# Fitting an antibody to an acidic patch on D-alanyl carrier protein

The surface this antibody Fv covers is a stretch of loops and helices rich in aspartate and glutamate, with a few hydrophobic side chains among them. It belongs to the D-alanyl carrier protein of Bacillota. All structures and binding outcomes here are computed predictions, untested by experiment.

Target sequence: MLKMEEKILDLLEEICEDDIIREERDMDLFEEDILDSLGFAELLTRIEEETGVIISPSEVVRDDINTVNKILELVKSKKQG

Starting Fv: VH: EVQLVQSGAEVKKPGSSVKVSCKASGGTLSDLAISWVRQAPGQGLEWMGVIDHRRGYINYAQKFQGRVTITADESTSTAYMELSSLRSEDTAVYYCARERYSRRPRGELLYWGQGTLVTVSS VL: NFMLTQPHSVSESPGKTVTISCTRSSGSIGSNNLQWYQQRPGSAPTTVIYDYNKRLSGVPDRFSGSIDSSSNSASLTISGLKTEDEADYYCQSVDSSGTTAVFGGGTKLTVL

In silico complex, binder last:
């Protein structure tokens, strides 16, 4: 669980090229221009590669995934635990 | 959480040099941008310079150019500030501060070390 | 380059609101990033506001930052003042390259 969270934070920092994502977990990443649609699509691909969790872009809307905490909860909910 | 831990207080003679260390801990961040800021007793904050080891640049405040050297050791996540030709007016608390990593030009000092008192006296 | 000018001191009573100004001498206040730091006596600075108006995690929402282009200044506003807010406050910006920091002279806030 902690390993999963660290992995997602590492991916977010890498893709966003911004380490504020580690501290400001409820910041709207899209409104702040930290993450865009292309970056989010890359994130979903990398999550599958690194964790095996598959999230279809068609099953989420921006408000479901616009913060680090929401992204972490989505990945957690998709993983068998 | 990222923490910056600085080396201990030092007492120096005029004309000598001091080297202060700043170790980043509590994370895996090896590619730090570290600014150095000093504060003389009863005075304000004075920026001295920055090193961004990952992006390969160092910049010094013009006032300290020629006397300050800022370096970093990526393997130990430690930055250093060396100030030479010390004078009594260099008596100050020396802080390191970690900049936010971002795509755009930074300058956001988000985390601060505890400070290192350097006293220059005869 | 430019300078950032702050009032030397401000004071206000607990529960009230105070505003600390930071005026830029040349170039637009909105052209470069701007931060606010709090320094309690005997302590290291801590970051309150980054990028004009964003609170660092853990900073109470009674702290806010703003800019005013007509006066070419930034402001730190602290509402619901508490005695623990008594500190020195510094604004800081960067030059156009983002690699040279400029600090304001600092403002001593007294909570009476």
């Amino acid at each position: 669980m902690l390993k999963m969270e660290e992995k997602i934070l590492d991916l977010l920092e890498e893709i966003c090229e911004d380490d504020i994502i580690r501290e400001e977990r409820d910041m709207d990443l899209f409104e702040e221009d930290i993450l865009d649609s292309l970056g989010f699509a890359e994130l979903l691909t990398r999550i599958e590669e690194e964790t095996g969790v598959i999230i279809s872009p068609s099953e989420v809307v921006r408000d479901d995934i616009n913060t680090v905490n929401k992204i972490l909860e989505l990945v957690k909910s998709k993983k068998q635990g | 959480e990222v923490q910056l831990v600085q080396s201990g207080a030092e007492v120096k003679k005029p004309g000598s040099s001091v080297k202060v260390s700043c170790k980043a801990s509590g994370g895996t961040l090896s590619d730090l941008a570290i600014s150095w800021v000093r504060q003389a007793p009863g005075q304000g904050l004075e920026w001295m310079g920055v090193i961004d080891h990952r992006r390969g640049y160092i910049n010094y405040a013009q006032k300290f150019q020629g006397r300050v050297t800022i370096t970093a050791d990526e393997s130990t996540s430690t930055a250093y500030m060396e100030l030479s030709s010390l004078r009594s007016e260099d008596t100050a608390v020396y802080y390191c501060a970690r900049e936010r990593y971002s795509r755009r030009p930074r300058g956001e000092l988000l985390y601060w070390g505890q400070g290192t008192l350097v006293t220059v006296s005869s | 380059n430019f300078m950032l000018t702050q009032p030397h001191s401000v004071s206000e009573s607990p529960g009230k609101t105070v505003t600390i100004s930071c005026t830029r001498s040349s170039g637009s206040i909105g052209s470069n990033n701007l931060q606010w730091y709090q320094q309690r006596p005997g302590s290291a600075p801590t970051t309150v506001i980054y990028d004009y108006n964003k609170r660092l995690s853990g900073v109470p929402d009674r702290f806010s930052g703003s800019i005013d282009s007509s006066s070419n200044s930034a402001s730190l506003t602290i509402s619901g003042l508490k005695t623990e807010d008594e500190a020195d406050y510094y604004c800081q910006s960067v030059d156009s390259s983002g690699t040279t920091a400029v600090f304001g002279g600092g403002t001593k806030l007294t909570v009476l």

Binder residues are marked VH or VL and numbered sequentially along each chain. At the start, CDR-H3 lies along target E17, D18, D19 and I20, while VL reaches target I20, E24 and E32. Each round modifies the best design so far and is compared with it.

## The VH loops and neighbouring CDR-L2

Round 1 makes VH Y101L + L110E + Y111V. VH Y101 rests against target E13, E17, D18 and D19, VH L110 grazes target I20, and VH Y111 hydrogen-bonds to target E23. The variant is predicted to be far less able to bind and is dropped. No reliable pose emerges. Lost aromatic packing and an added negative charge are both plausible causes.

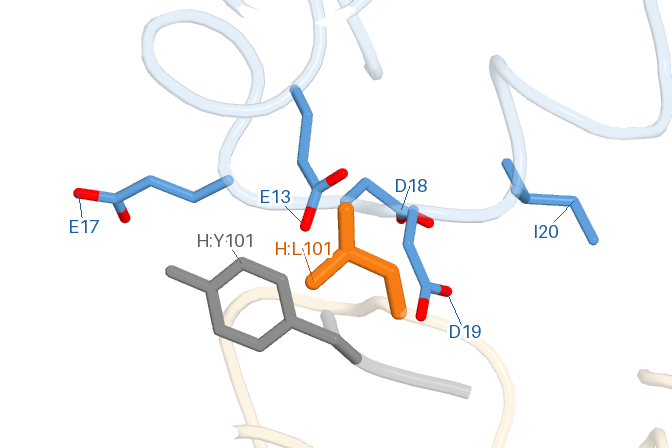
VH Y101L on the earlier pose, with the old side chain gray, the new one orange, and target E13 and E17 to I20 blue. Throughout, dashed lines are the polar contacts of just the one model drawn; the text counts only contacts that most of the models share.

Round 2 makes VH A33I + H53T + R54Y, at positions without stable target contacts. With these substitutions, the modelled interaction is essentially undisturbed, and they are not kept. The new side chains also stay uninvolved. Elsewhere, VH T28 gains a hydrogen bond to target R22 and VH L29 meets target E13, without evident benefit.

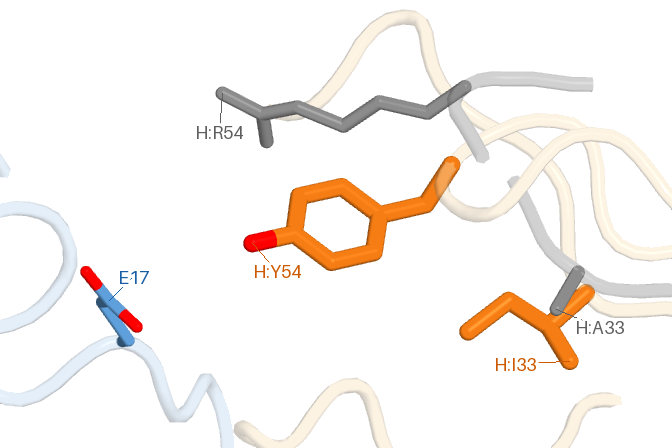
VH R54Y and A33I, with target E17.

Round 3 combines VH S102H + Y111K with VL S57Y. The original residues hydrogen-bond to target D18, E23 and E24, respectively. After these changes, the complex is expected to form less readily, so they are discarded. VL Y57 keeps the backbone bond, but both VH positions lose their hydrogen bonds, which may explain the decline. VH R103 also releases target I15.

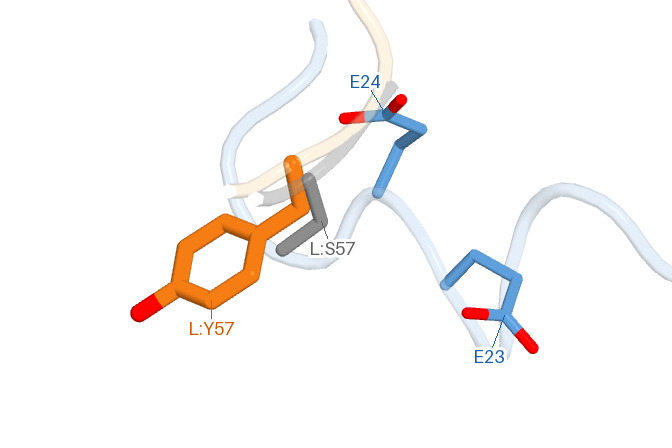
VL S57Y, with target E23 and E24.

Round 4 makes VL L56S, replacing a leucine that only brushes target E24. This variant is predicted to bind far less well and is set aside. It has no dependable pose, and so faint a contact does not explain so large an effect.

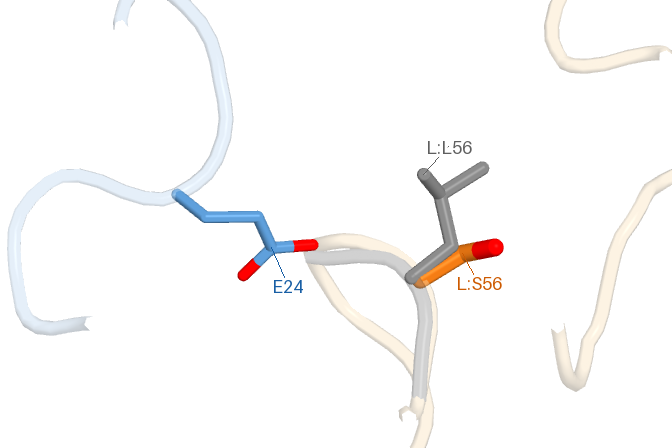
VL L56S on the earlier pose, with target E24.

## CDR-H3 and the acidic loop

Round 5 makes VH Y101D. Besides its packing, the tyrosine residue forms backbone hydrogen bonds with target D19. The substitution severely undermines the predicted interaction and is rejected. The binder cannot be placed with confidence, probably because aspartate brings a negative charge among the target's carboxylates.

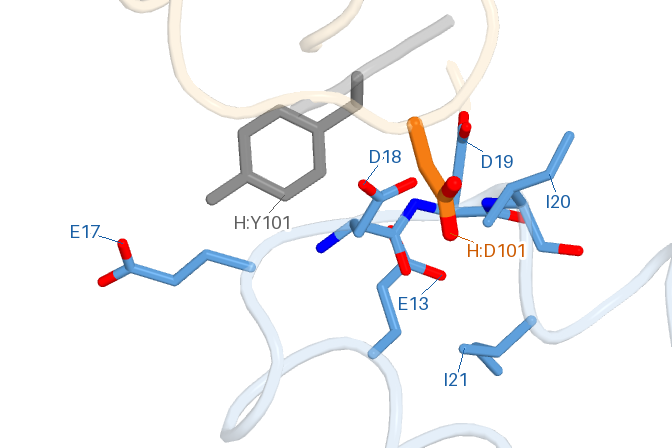
VH Y101D on the earlier pose, with target E13 and E17 to I21.

Round 6 combines VH R98F with VL Y50L + K54L. VH R98 and VL K54 form salt bridges with target D19 and E32, respectively, while VL Y50 lies against target I20 and E24. With these changes, the complex is expected to form much less readily, and the starting design stands. No clear pose results. Hydrophobic side chains cannot sustain either bridge, a likely cost, though the three effects cannot be separated.

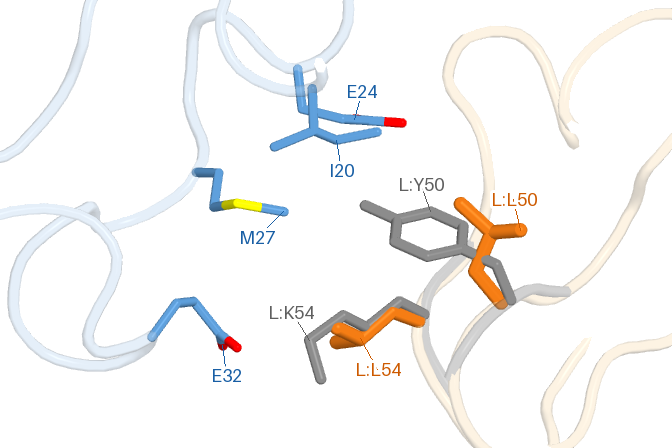
VL K54L and Y50L on the earlier pose, with target I20, E24, M27 and E32.

Round 7 makes VH R103V. The arginine lies along target E17, pairs with its charge, and hydrogen-bonds to the backbone of target I15, C16 and E17. The variant is predicted to be less able to bind and is not retained. Only the bond between the main chains of VH V103 and target E17 survives, suggesting that arginine's reach and charge contribute.

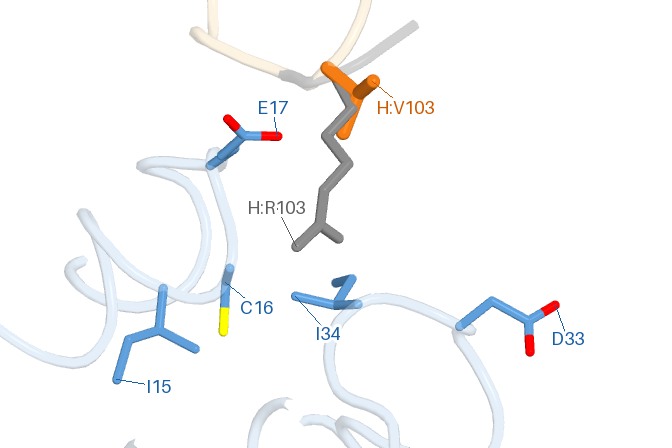
VH R103V, with target I15, C16, E17, D33 and I34.

Round 8 makes VH P105Y, where proline has no lasting target contact. The substitution reinforces the modelled interaction and is carried forward. The tyrosine only grazes target D18, but VH R104 gains a salt bridge with target D33, while VH R103 loses its bond to target I15. The benefit may be indirect, since removing proline can let a loop settle differently.

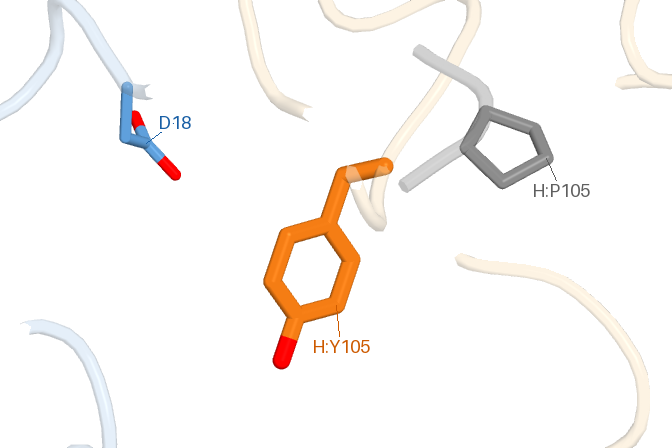
VH P105Y, with the earlier binder laid onto the new pose beside target D18.

Round 9 makes VH R98N, at the salt bridge with target D19. With asparagine here, the complex is expected to form far less readily, so arginine stays. There is no trustworthy pose. A short, neutral amide presumably cannot replace the charge pair.

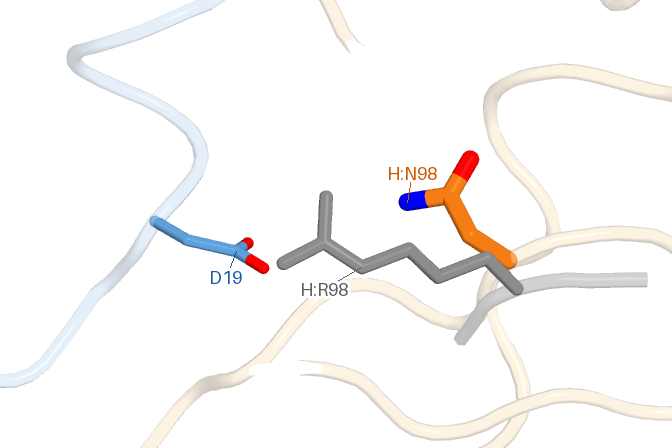
VH R98N, with target D19.

Round 10 makes VH R100Y. This arginine forms a salt bridge with target D18 and leans on target I20. The variant is predicted to bind much more weakly and is dropped. Its placement is uncertain. Tyrosine could offer packing but no positive charge, which points to the bridge as the important loss.

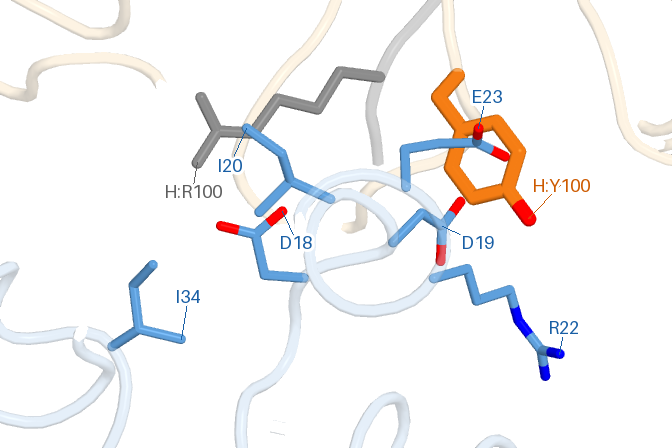
VH R100Y, with target D18, D19, I20 and nearby residues.

Round 11 makes VH T28N + R98S + Y101A. VH T28 skims target R22, VH R98 pairs with target D19, and VH Y101 covers target E17 to D19. Together the substitutions badly undermine the computed interaction and are discarded. No convincing pose remains. Given round 9, losing the charge at VH 98 may be reason enough.

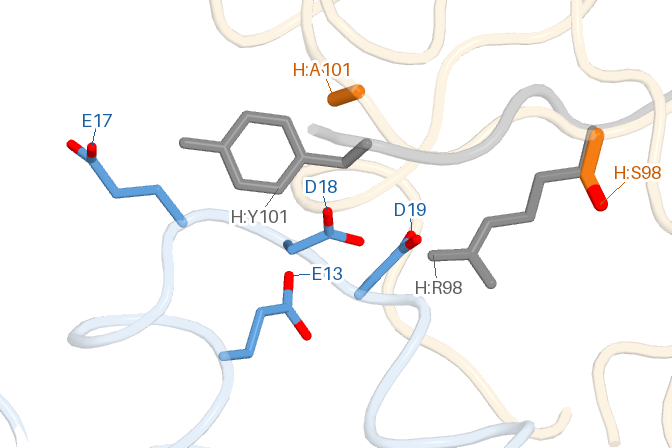
VH Y101A and R98S on the earlier pose, with target E13, E17, D18 and D19.

Round 12 makes VH R98K, again changing the partner of target D19. With lysine here, the complex is expected to form more readily, and this becomes the best design so far. The salt bridge persists, supporting the idea that this position needs positive charge. The contacts do not show why lysine is preferred.

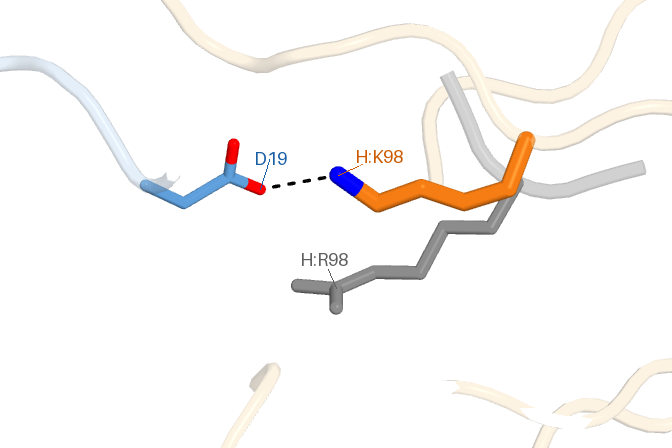
VH R98K, with target D19.

## The central contacts and their rim

Round 13 combines VH L29I + Y101K with VL L56P. VH Y101 covers target E17 to D19, VH L29 brushes target E13, and VL L56 brushes target E23 and E24. The variant is predicted to be better able to bind, and all three substitutions are kept.

VH K101 retains the backbone bonds and packing with target D19, VH I29 has no stable contact, and VL P56 grazes target E24. VH S102 and Y105 now press against target D18 and I34, respectively. A salt bridge from VH R54 to target E13 disappears, as does the hydrogen bond from VH Y111 to target E23. Lysine plausibly suits the acidic surroundings, but no single substitution can be credited.

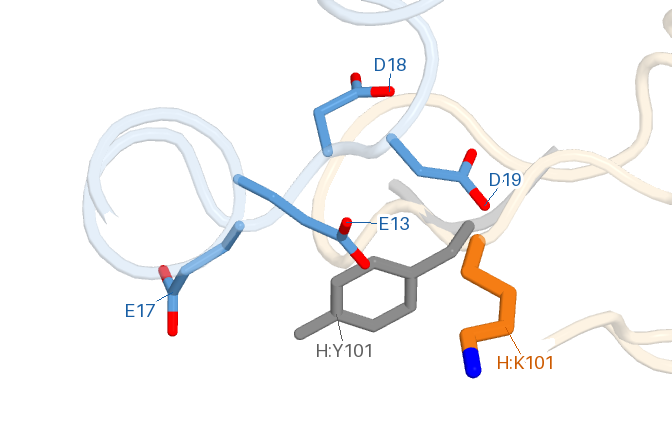
VH Y101K, with target E13, E17, D18 and D19.

Round 14 makes VL N33T, at a CDR-L1 position with no persistent target contact. The substitution undermines the predicted interaction and is not adopted. Threonine makes no stable contact either, leaving the decline unexplained.

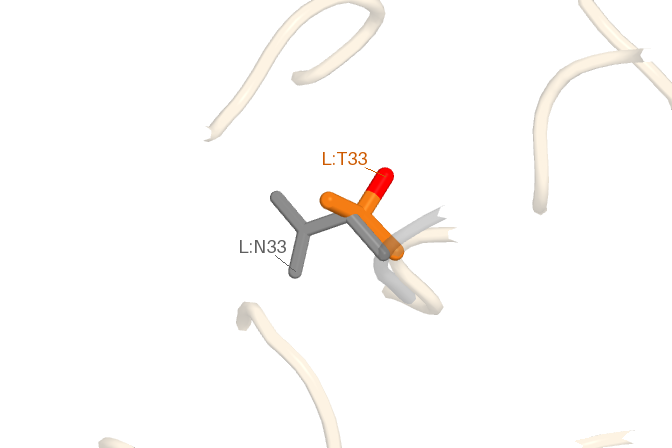
VL N33T, with no target residue near enough to draw.

Round 15 makes VH D31N, at a CDR-H1 position that likewise does not engage the target. The complex is expected to form about as readily, and aspartate stays. Asparagine gains no contact, so the charge removed may be too distant to matter.

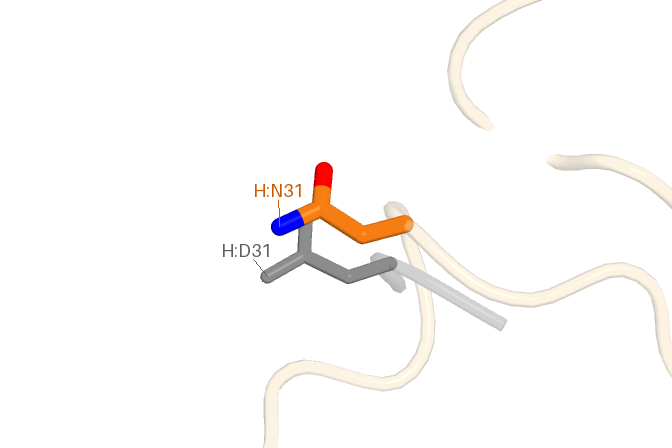
VH D31N, with no target residue near enough to draw.

Round 16 makes VH S102Y. The serine sits against target D18 and hydrogen-bonds to it. The variant is predicted to be far less able to bind and is rejected. Tyrosine contacts target E17 and D18 without that bond. VH R103 loses its salt bridge and backbone bond to target E17, and VH Y105 leaves target I34. Bulk here probably displaces the loop, consistent with the histidine in round 3.

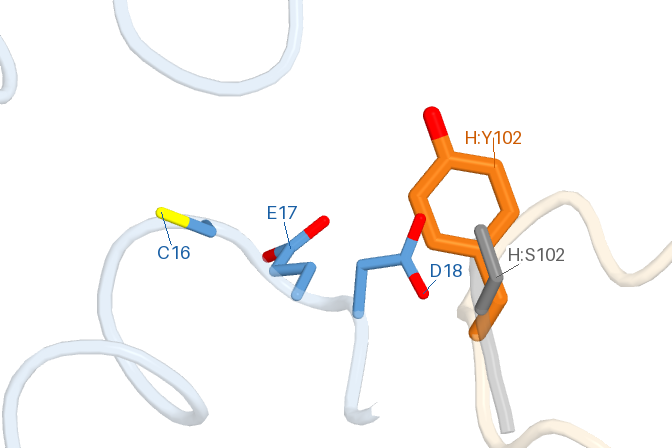
VH S102Y, with target C16, E17 and D18.

Round 17 makes VH K98R + K101R + Y105H. Both lysines engage target D19, and the tyrosine rests on target I34. These substitutions greatly undermine the modelled interaction and are not kept. VH R98 and R101 hold on to target D19 and add salt bridges to target E23 and E13, respectively. However, VH H105 makes only glancing contacts and VL Y50 comes away from target I20. Extra bridges apparently fail to offset lost packing, and reversing round 12 may also contribute.

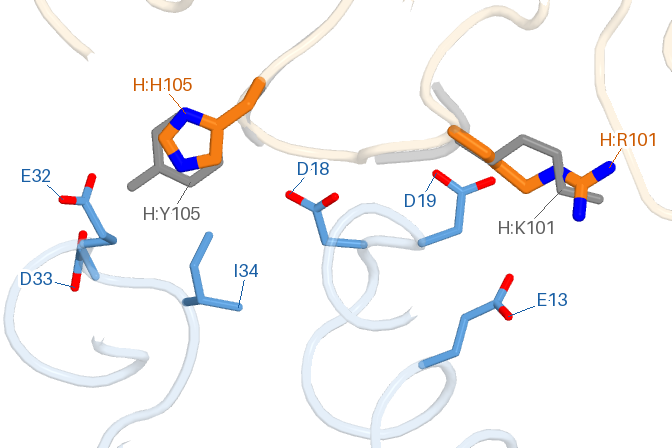
VH K101R and Y105H, with target E13, D18, D19 and E32 to I34.

## The whole interface

The best design overall comes from round 13 and carries VH L29I + R98K + Y101K + P105Y with VL L56P. It is predicted to bind far better than the starting Fv, with a confidently modelled interface.

Final Fv: VH: EVQLVQSGAEVKKPGSSVKVSCKASGGTISDLAISWVRQAPGQGLEWMGVIDHRRGYINYAQKFQGRVTITADESTSTAYMELSSLRSEDTAVYYCAKERKSRRYRGELLYWGQGTLVTVSS VL: NFMLTQPHSVSESPGKTVTISCTRSSGSIGSNNLQWYQQRPGSAPTTVIYDYNKRPSGVPDRFSGSIDSSSNSASLTISGLKTEDEADYYCQSVDSSGTTAVFGGGTKLTVL

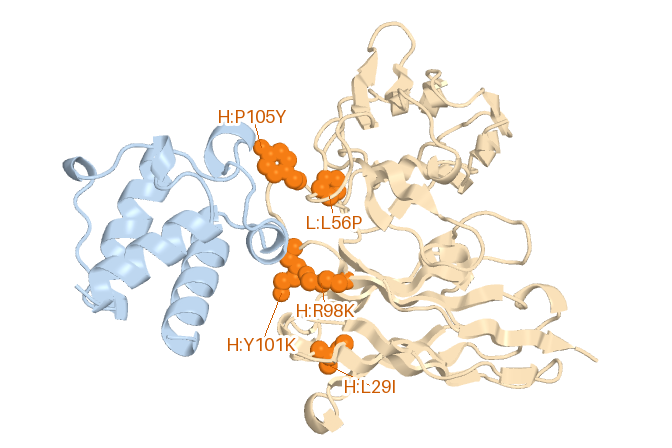
The final complex, with the target pale blue, the binder pale orange and the substituted side chains as orange spheres.

The predictions favor a CDR-H3 that meets the acidic loop with well-placed positive charges: lysine at VH 98 for target D19, arginine at VH 100 for target D18, and arginine at VH 103 for target E17. VH 101 holds target D19 through backbone bonds and accommodates tyrosine or lysine, while VH 102 appears to need a small hydrogen-bonding side chain.

Around this centre, the favored design sets VH Y105 against target I34, VH L110 and VL Y50 against target I20, and VH Y111 against target E23. VL K54 pairs with target E32, and VL S57 bonds to target E24.

The predictions argue against neutral replacements for the three anchoring charges, an acid at VH 101, bulk at VH 102, and trading packing for extra salt bridges. They also disfavor serine at VL 56 and threonine at VL 33, even though those positions make little or no contact with the target.